Scientist: The target is a YlbF family regulator from a Syntrophomonadaceae bacterium: MSVFQKAKELALEIKQSQEYQEVRRTGQDVQNNEEARQIVEDIQNAQAQIEFFQNSGMPPSEEQIEEFNNIRLKMQGNSLIQAYLKAQDDYSQLMQQINQSISDEVNN

The starting binder is a nanobody, numbered sequentially rather than by an antibody scheme: EVQLVESGGGLVQPGGSLRLSCAASGRTSSYSFLGWYRQAPGKGRELVAGILLSTGGPGYADSVKGRFTISRDNAKNTLYLQMNSLRPEDTAVYYCAFVDFRSSLLGRRYYVYWGQGTLVTVSS

In silico complex, binder last:
Amino acid sequence: MSVFQKAKELALEIKQSQEYQEVRRTGQDVQNNEEARQIVEDIQNAQAQIEFFQNSGMPPSEEQIEEFNNIRLKMQGNSLIQAYLKAQDDYSQLMQQINQSISDEVNN
Amino acid sequence: EVQLVESGGGLVQPGGSLRLSCAASGRTSSYSFLGWYRQAPGKGRELVAGILLSTGGPGYADSVKGRFTISRDNAKNTLYLQMNSLRPEDTAVYYCAFVDFRSSLLGRRYYVYWGQGTLVTVSS
Repeated sequence: MSVFQKAKELALEIKQSQEYQEVRRTGQDVQNNEEARQIVEDIQNAQAQIEFFQNSGMPPSEEQIEEFNNIRLKMQGNSLIQAYLKAQDDYSQLMQQINQSISDEVNN
Repeated sequence: EVQLVESGGGLVQPGGSLRLSCAASGRTSSYSFLGWYRQAPGKGRELVAGILLSTGGPGYADSVKGRFTISRDNAKNTLYLQMNSLRPEDTAVYYCAFVDFRSSLLGRRYYVYWGQGTLVTVSS
């Protein structure tokens, strides 16, 4: 059995994990709630604008930074978004543990 | 669909002035960026000046600060670039750009729309 076949089997197990399922569920909850969806769009657009100006050689203005921080406060106060961010963090920790386990075995 | 039409280019002597116009049609959003880019022969396009509709404040490239002023007339849906104290290195094709930011939970996304350009030549 090839390492690629084993990787596919691992991916199937990851998709069955509680962490993976919670990311999917909480993401759907955000998408289905108009307020939460709008806050996510706003923060992503504000970040994209800042990156766009920085890549063009124009530093972000004080007004852009203030707008970004105001949206971040709204995000922090939205329970659906916070649940999604927690789920993402839990999934990231799972993936880190998996990578560490692989590294430990390869280097042992 | 967004359409952009530039006008106001021409030949001018160093130290002179020009005013570029960009007539825009189509939808806008609060996260749109409207800007002027320029492209000199054999060079890439560079951002000259822009306005974020969400903040309203203009931004300028260092090379044009104090000489160029960007403004917008919402009633006419027109973007302007007032260019003063023009130098030979300002010679370029000037393009109006509209950037529509449409990010979502799935990621950051934006679309760029360009006009056809208007030539500015600064020569004695």

Where do they meet?

Colleague: On a mostly helical surface. The nanobody's CDR3 runs from target Gly27 and Val40, past Gln44 and Asn45, to Glu51 and Phe52. CDR1, CDR2 and framework Leu47 cover the region around target Gln49, Phe53 and Met58. All structures and binding changes here are computed predictions, not measurements.

Scientist: The first candidate is S54N+F101W+L106Y. What do those binder residues touch?

Colleague: Ser54 in CDR2 grazes target Gln49 and Glu67. In CDR3, Phe101 lies against target Asn45, Ala48, Gln49 and Phe52, while Leu106 has no steady partner. Predicted binding is much stronger, so this becomes the parent sequence. Asn54 hydrogen-bonds to target Gln49 and Glu67, Trp101 extends to Phe53 but loses a backbone bond to Asn45, and Tyr106 meets Gln31. A longer polar side chain and a broader ring probably fill the site better, though no replacement can take sole credit.

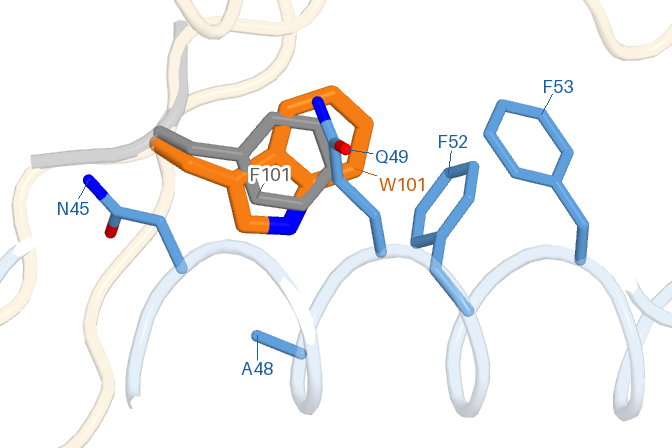
F101W beside target Asn45, Gln49, Phe52 and Phe53, with the old side chain gray, the new one orange and target residues blue. Only one of the repeated predictions is pictured each time, with dashes for its possible hydrogen bonds; the discussion ignores those that don't recur across predictions.

Scientist: What about N54H+V99F+W101M+Y106H?

Colleague: That changes all three new residues, plus CDR3's Val99, which rests on target Phe52. The candidate scores far below the parent, and no reliable placement emerges, so any explanation is tentative. Methionine lacks tryptophan's flat face, and phenylalanine may crowd position 99.

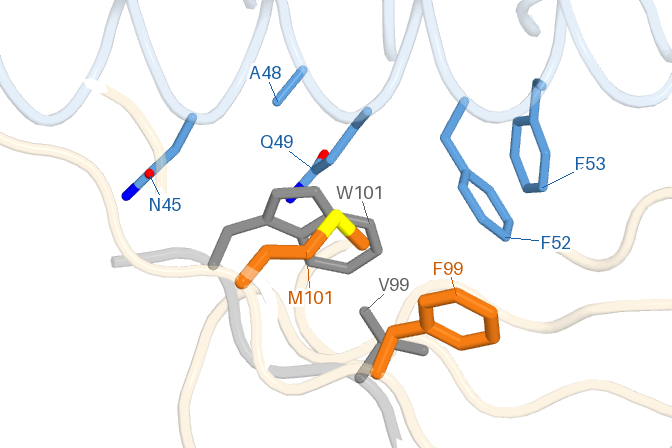
W101M and V99F near target Gln49, Phe52 and Phe53.

Scientist: And Y31R+N54S+P58T+W101F?

Colleague: Positions 54 and 101 revert. CDR1's Tyr31 covers target Asp42, Asn45, Ala46 and Gln49 and hydrogen-bonds to Glu67, while CDR2's Pro58 touches target Phe53 and Met58. Predicted affinity is lower. Arg31 makes only a backbone bond to target Gln49, Ser54 just brushes Glu67, Phe101 no longer reaches Phe53, and Thr58 has no stable contact. The thinner interface probably explains the drop.

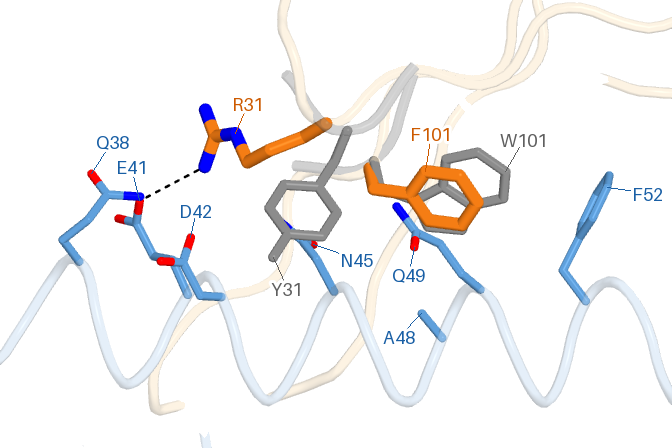
Y31R and W101F with target Asp42, Asn45, Gln49 and Phe52.

Scientist: How does T55V+V99Q+L105F+G107H fare?

Colleague: CDR2's Thr55 lies along target Glu63, Gln64 and Glu67, and Val99 meets Phe52. In CDR3, Leu105 nestles among target Gly27, Gln31, Val40 and Tyr84, and Gly107 skims Gln44. The set is predicted to destabilize the complex severely, leaving its arrangement uncertain. Rings at 105 and 107 may be too bulky, and glutamine is a polar partner for a phenyl ring.

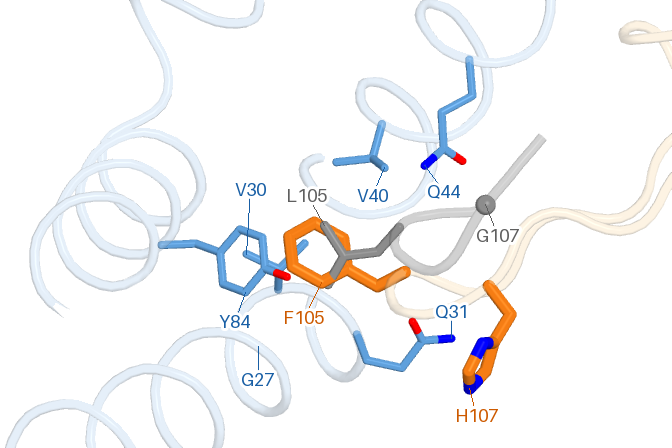
L105F and G107H near target Gly27, Val40, Gln44 and Tyr84.

Scientist: Next is N54P+R102N+R108H+V112T.

Colleague: Asn54 has its hydrogen bonds, and CDR3's Arg108 lines target Gln44, Gln47 and Ala48 and forms a salt bridge with Glu51. Binder Arg102 and Val112 only graze target Asn45 and Phe52, respectively. Predicted binding is far weaker, with no dependable structure. Proline cannot supply the amide's bonds, and histidine, shorter and mostly neutral, would probably lose the salt bridge.

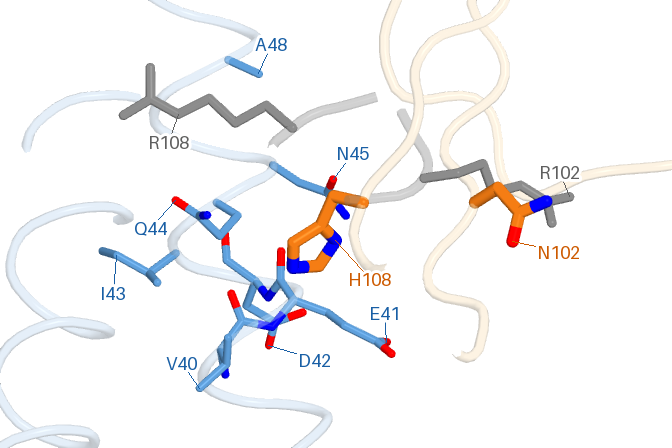
R108H and R102N overlaid on the parent's pose, near target Gln44, Asn45 and Ala48.

Scientist: What happens with F33A+L52I+L105I?

Colleague: CDR1's Phe33 rests on target Phe53, CDR2's Leu52 touches Gln49, Phe53 and Gln64, and Leu105 occupies the patch around Val40. This scores far below the parent, and the binder shifts. Ala33 and Ile52 now meet target Phe52, and Ile105 adds Val30, but binder Tyr31 loses target Asp42, Asn45 and Ala46. Removing the ring at 33 may let the binder slide, although that replacement is not isolated.

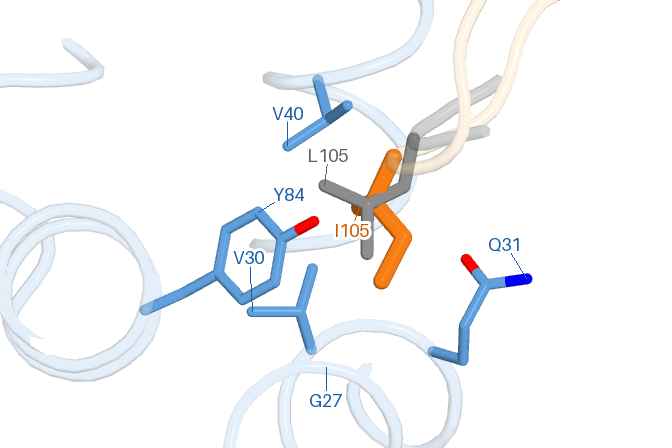
L105I among target Gly27, Val30, Gln31, Val40 and Tyr84.

Scientist: And W101F+L105V+Y106F+Y110D?

Colleague: Trp101 and CDR3's Tyr110 both contact target Phe52, while Leu105 and Tyr106 share Gln31. Predicted affinity falls sharply, and the binder has no clear placement. Every side chain shrinks, and aspartate puts a charge beside an aromatic ring, so lost nonpolar contact is a plausible cause.

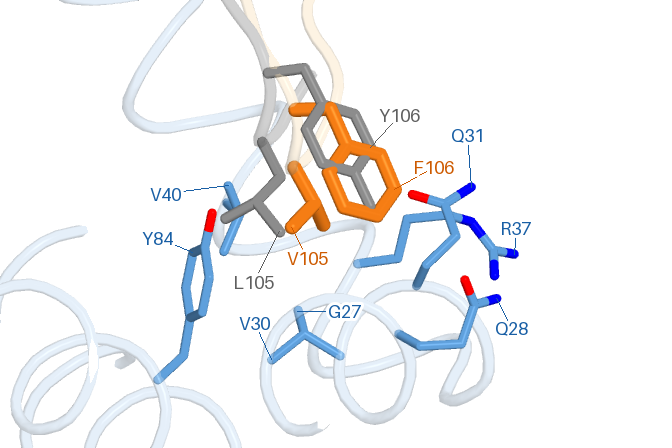
L105V and Y106F near target Gly27, Gln31 and Val40.

Scientist: What does N54Y+S103T+L105S do?

Colleague: Besides Asn54's bonds and Leu105's patch, it affects CDR3's Ser103, which touches target Gln44 and hydrogen-bonds to Asn45. Predicted binding is much weaker, and the geometry is unresolved. Serine at 105 would leave the patch underfilled, while tyrosine may be too long for the bonds at 54.

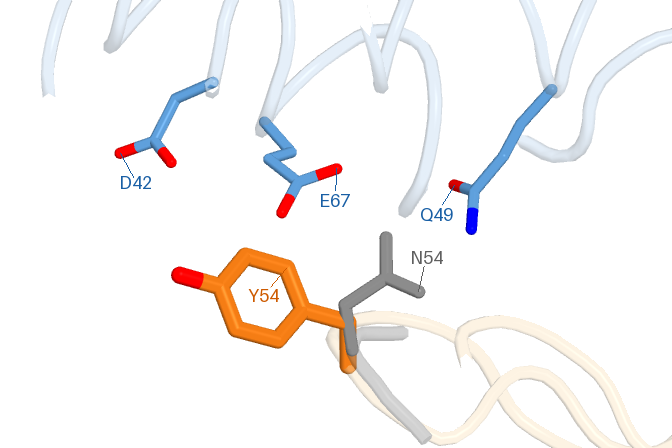
N54Y overlaid on the parent's pose, with target Asp42, Gln49 and Glu67.

Scientist: How about Y31R+R102P+Y106W+R108S?

Colleague: Tyr31 spans target Asp42 to Gln49, Arg102 brushes Asn45, Tyr106 meets Gln31, and Arg108 pairs with Glu51. The candidate lands far below the parent in score, without a trustworthy structure. It gives up both the ring at 31 and the charge at 108, and proline may distort CDR3.

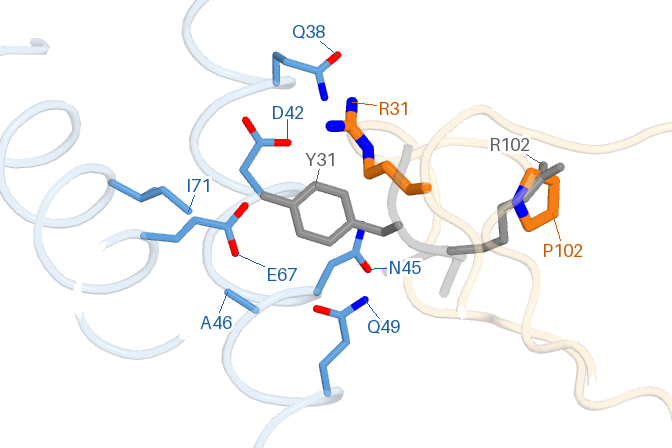
Y31R and R102P overlaid on the parent's pose, near target Asp42, Asn45 and Glu67.

Scientist: Then Y31L+W101V+R108Y?

Colleague: These binder residues line the central target helix, from Asp42 to Phe53. Their replacement is predicted to destabilize the complex greatly, and no convincing fit appears. Leucine and valine presumably cover less surface than the rings, and tyrosine cannot form a salt bridge.

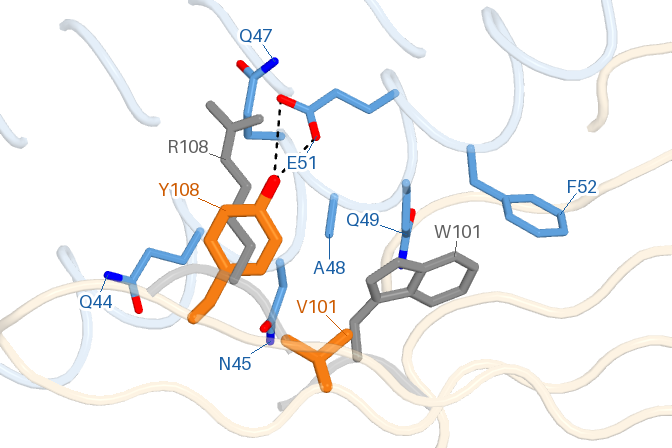
R108Y and W101V along target Gln44, Ala48, Glu51 and Phe52.

Scientist: What about N54Y+L105K+G107D?

Colleague: Asn54 bonds to target Gln49 and Glu67, Leu105 sits against Val40 and Tyr84, and Gly107 passes Gln44. Predicted affinity is far lower, with the placement in doubt. Lysine brings a charge into a partly nonpolar patch, and tyrosine again displaces the compact amide; either could contribute.

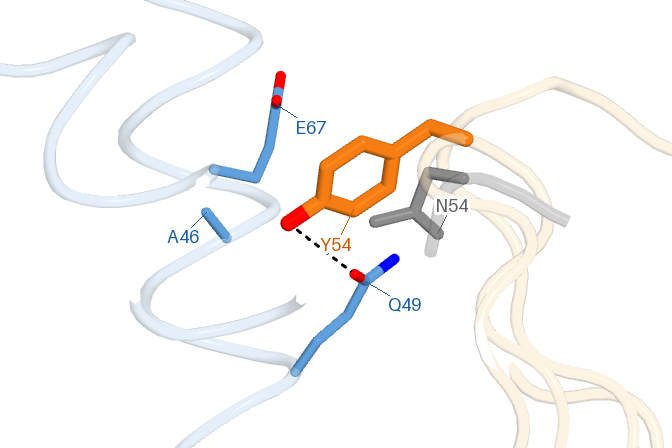
N54Y beside target Ala46, Gln49 and Glu67.

Scientist: And Y31I+T55S+P58Y+V112L?

Colleague: Tyr31 and Thr55 both reach target Glu67, Pro58 touches Phe53 and Met58, and Val112 is at the edge of Phe52. This one scores far below the parent and yields no reliable complex. Isoleucine lacks tyrosine's ring and hydroxyl, and losing proline may loosen CDR2.

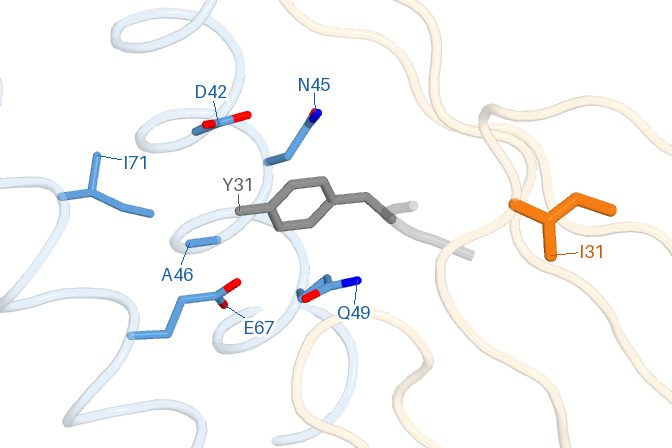
Y31I overlaid on the parent's pose, with target Asp42, Asn45, Ala46 and Glu67.

Scientist: Where does N54L+T55K+S104Q+R108N come out?

Colleague: Asn54 and Thr55 face target Glu67, CDR3's Ser104 makes a backbone hydrogen bond with Gln44, and Arg108 bridges to Glu51. Predicted binding weakens greatly, and the orientation is uncertain. Lysine might seem to suit the nearby glutamates, but leucine cannot hydrogen-bond through its side chain, and Asn108 has no charge.

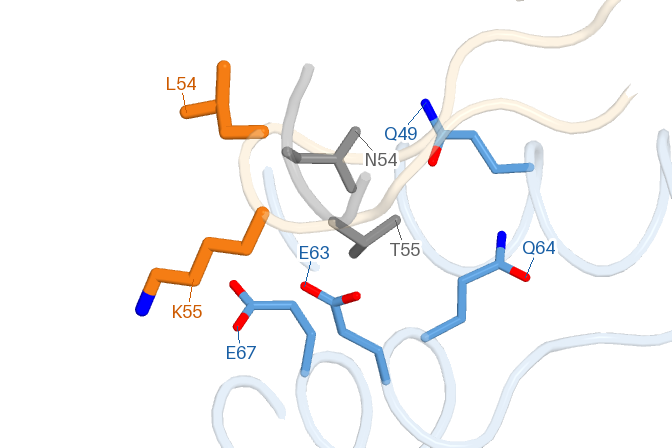
N54L and T55K near target Gln49, Glu63, Gln64 and Glu67.

Scientist: Consider F33P+T55V+S103E+Y106E.

Colleague: Phe33 contacts target Phe53, Thr55 contacts Gln64 and its neighbors, Ser103 bonds to Asn45, and Tyr106 meets Gln31. The prediction is a strongly destabilized complex with no settled structure. Proline may disturb CDR1, and the new glutamates approach a target helix that is already acidic.

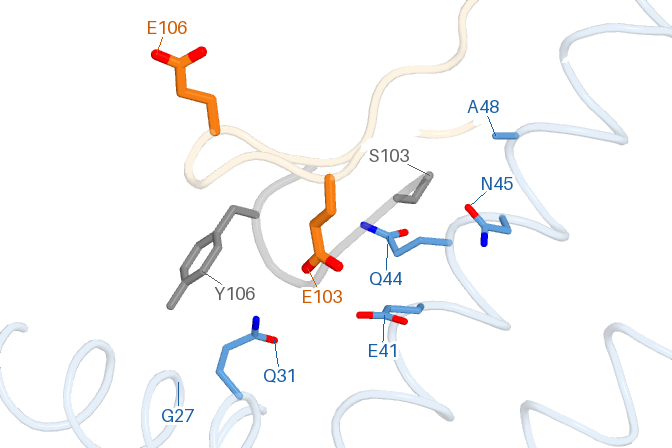
S103E and Y106E overlaid on the parent's pose, near target Gln31, Glu41 and Asn45.

Scientist: What of L52S+T55S+L105V?

Colleague: Leu52 covers target Phe53 and Gln64, Thr55 lies alongside, and Leu105 fills the Val40 patch. Predicted affinity drops steeply, and no fit is credible. Each replacement removes carbon from a contact, which probably leaves gaps.

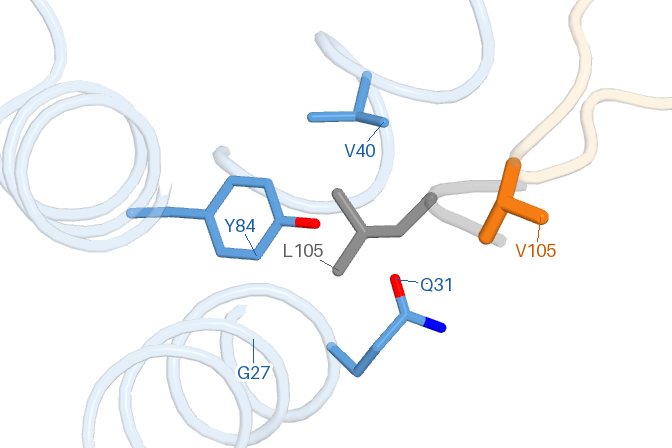
L105V overlaid on the parent's pose, among target Gly27, Gln31, Val40 and Tyr84.

Scientist: And T55N+P58M+V99I+S103Q?

Colleague: Thr55 touches target Gln64, Pro58 and Val99 touch Phe53 and Phe52 respectively, and Ser103 bonds to Asn45. The score is far below the parent's, with no dependable placement. Glutamine may be too long for serine's close bonding, but there are no contacts to confirm it.

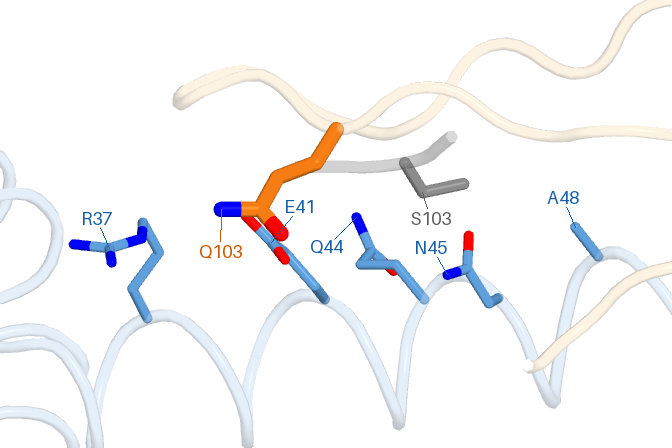
S103Q overlaid on the parent's pose, near target Glu41, Gln44 and Asn45.

Scientist: How does L52I+S104T+L105I+G107T do?

Colleague: Leu52 touches target Gln49, Phe53 and Gln64, Leu105 holds the Val40 patch, and Ser104 and Gly107 flank Gln44. Predicted binding is stronger, making this the parent sequence. Ile105 gives up target Tyr84 but gains Val30, Arg37 and a backbone bond to Gln44, which Thr104 no longer makes. Ile52 loses target Gln49, and both threonines make only glancing contact. The branched residues may seat CDR3 better. Both isoleucines also appear in the candidate with F33A, which casts further suspicion on that alanine.

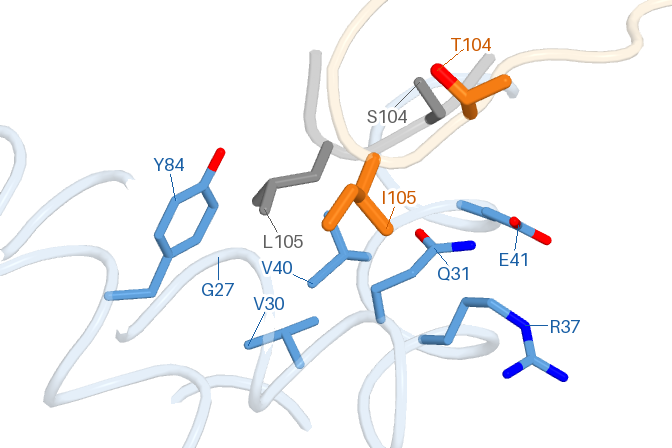
L105I and S104T near target Val30, Arg37, Val40 and Glu41.

Scientist: And F33N+S103E+Y110L?

Colleague: Phe33 and Tyr110 rest on target Phe53 and Phe52 respectively, and Ser103 still bonds to Asn45. Against the new parent, predicted affinity is much lower and the arrangement is unclear. Losing the rings probably uncovers the target's aromatic patch, and Glu103 may be repelled by target Glu41.

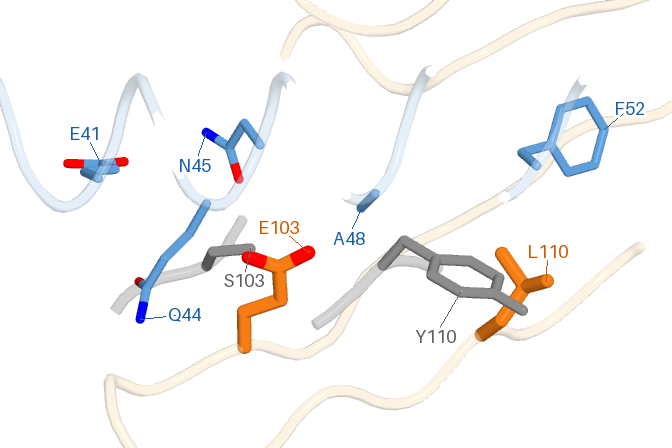
S103E and Y110L near target Glu41, Asn45 and Phe52.

Scientist: Which design comes out best overall?

Colleague: The one combining S54N+F101W+L106Y with L52I+S104T+L105I+G107T: EVQLVESGGGLVQPGGSLRLSCAASGRTSSYSFLGWYRQAPGKGRELVAGIILNTGGPGYADSVKGRFTISRDNAKNTLYLQMNSLRPEDTAVYYCAFVDWRSTIYTRRYYVYWGQGTLVTVSS

It scores far above the start, though its predicted interface is only moderately certain.

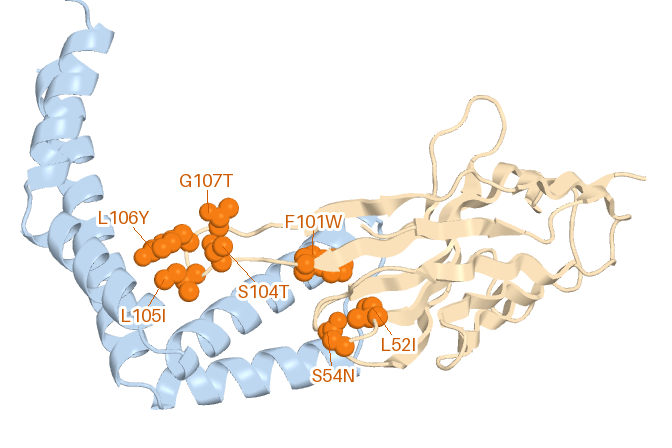
The whole final complex, with the target pale blue, the binder pale orange and side chains that differ from the start as orange spheres.

Scientist: So what does this target want from a binder?

Colleague: The predictions favor nonpolar cover over target Phe52 and Phe53, supplied by binder Trp101, Phe33, Tyr110, Val99, Leu47 and Ile52. They also favor a medium aliphatic side chain at 105, isoleucine in the best design, against target Val30 and Val40. The polar contacts seem to need the right reach: Asn54 for target Gln49 and Glu67, Tyr31 along the central helix and bonded to Glu67, small Ser103 for Asn45, and positive Arg108 for Glu51.

The predictions disfavor candidates that strip those rings, enlarge 103, remove the charge at 108, or make 105 small, charged or aromatic. Since replacements always come in groups, each preference remains an inference.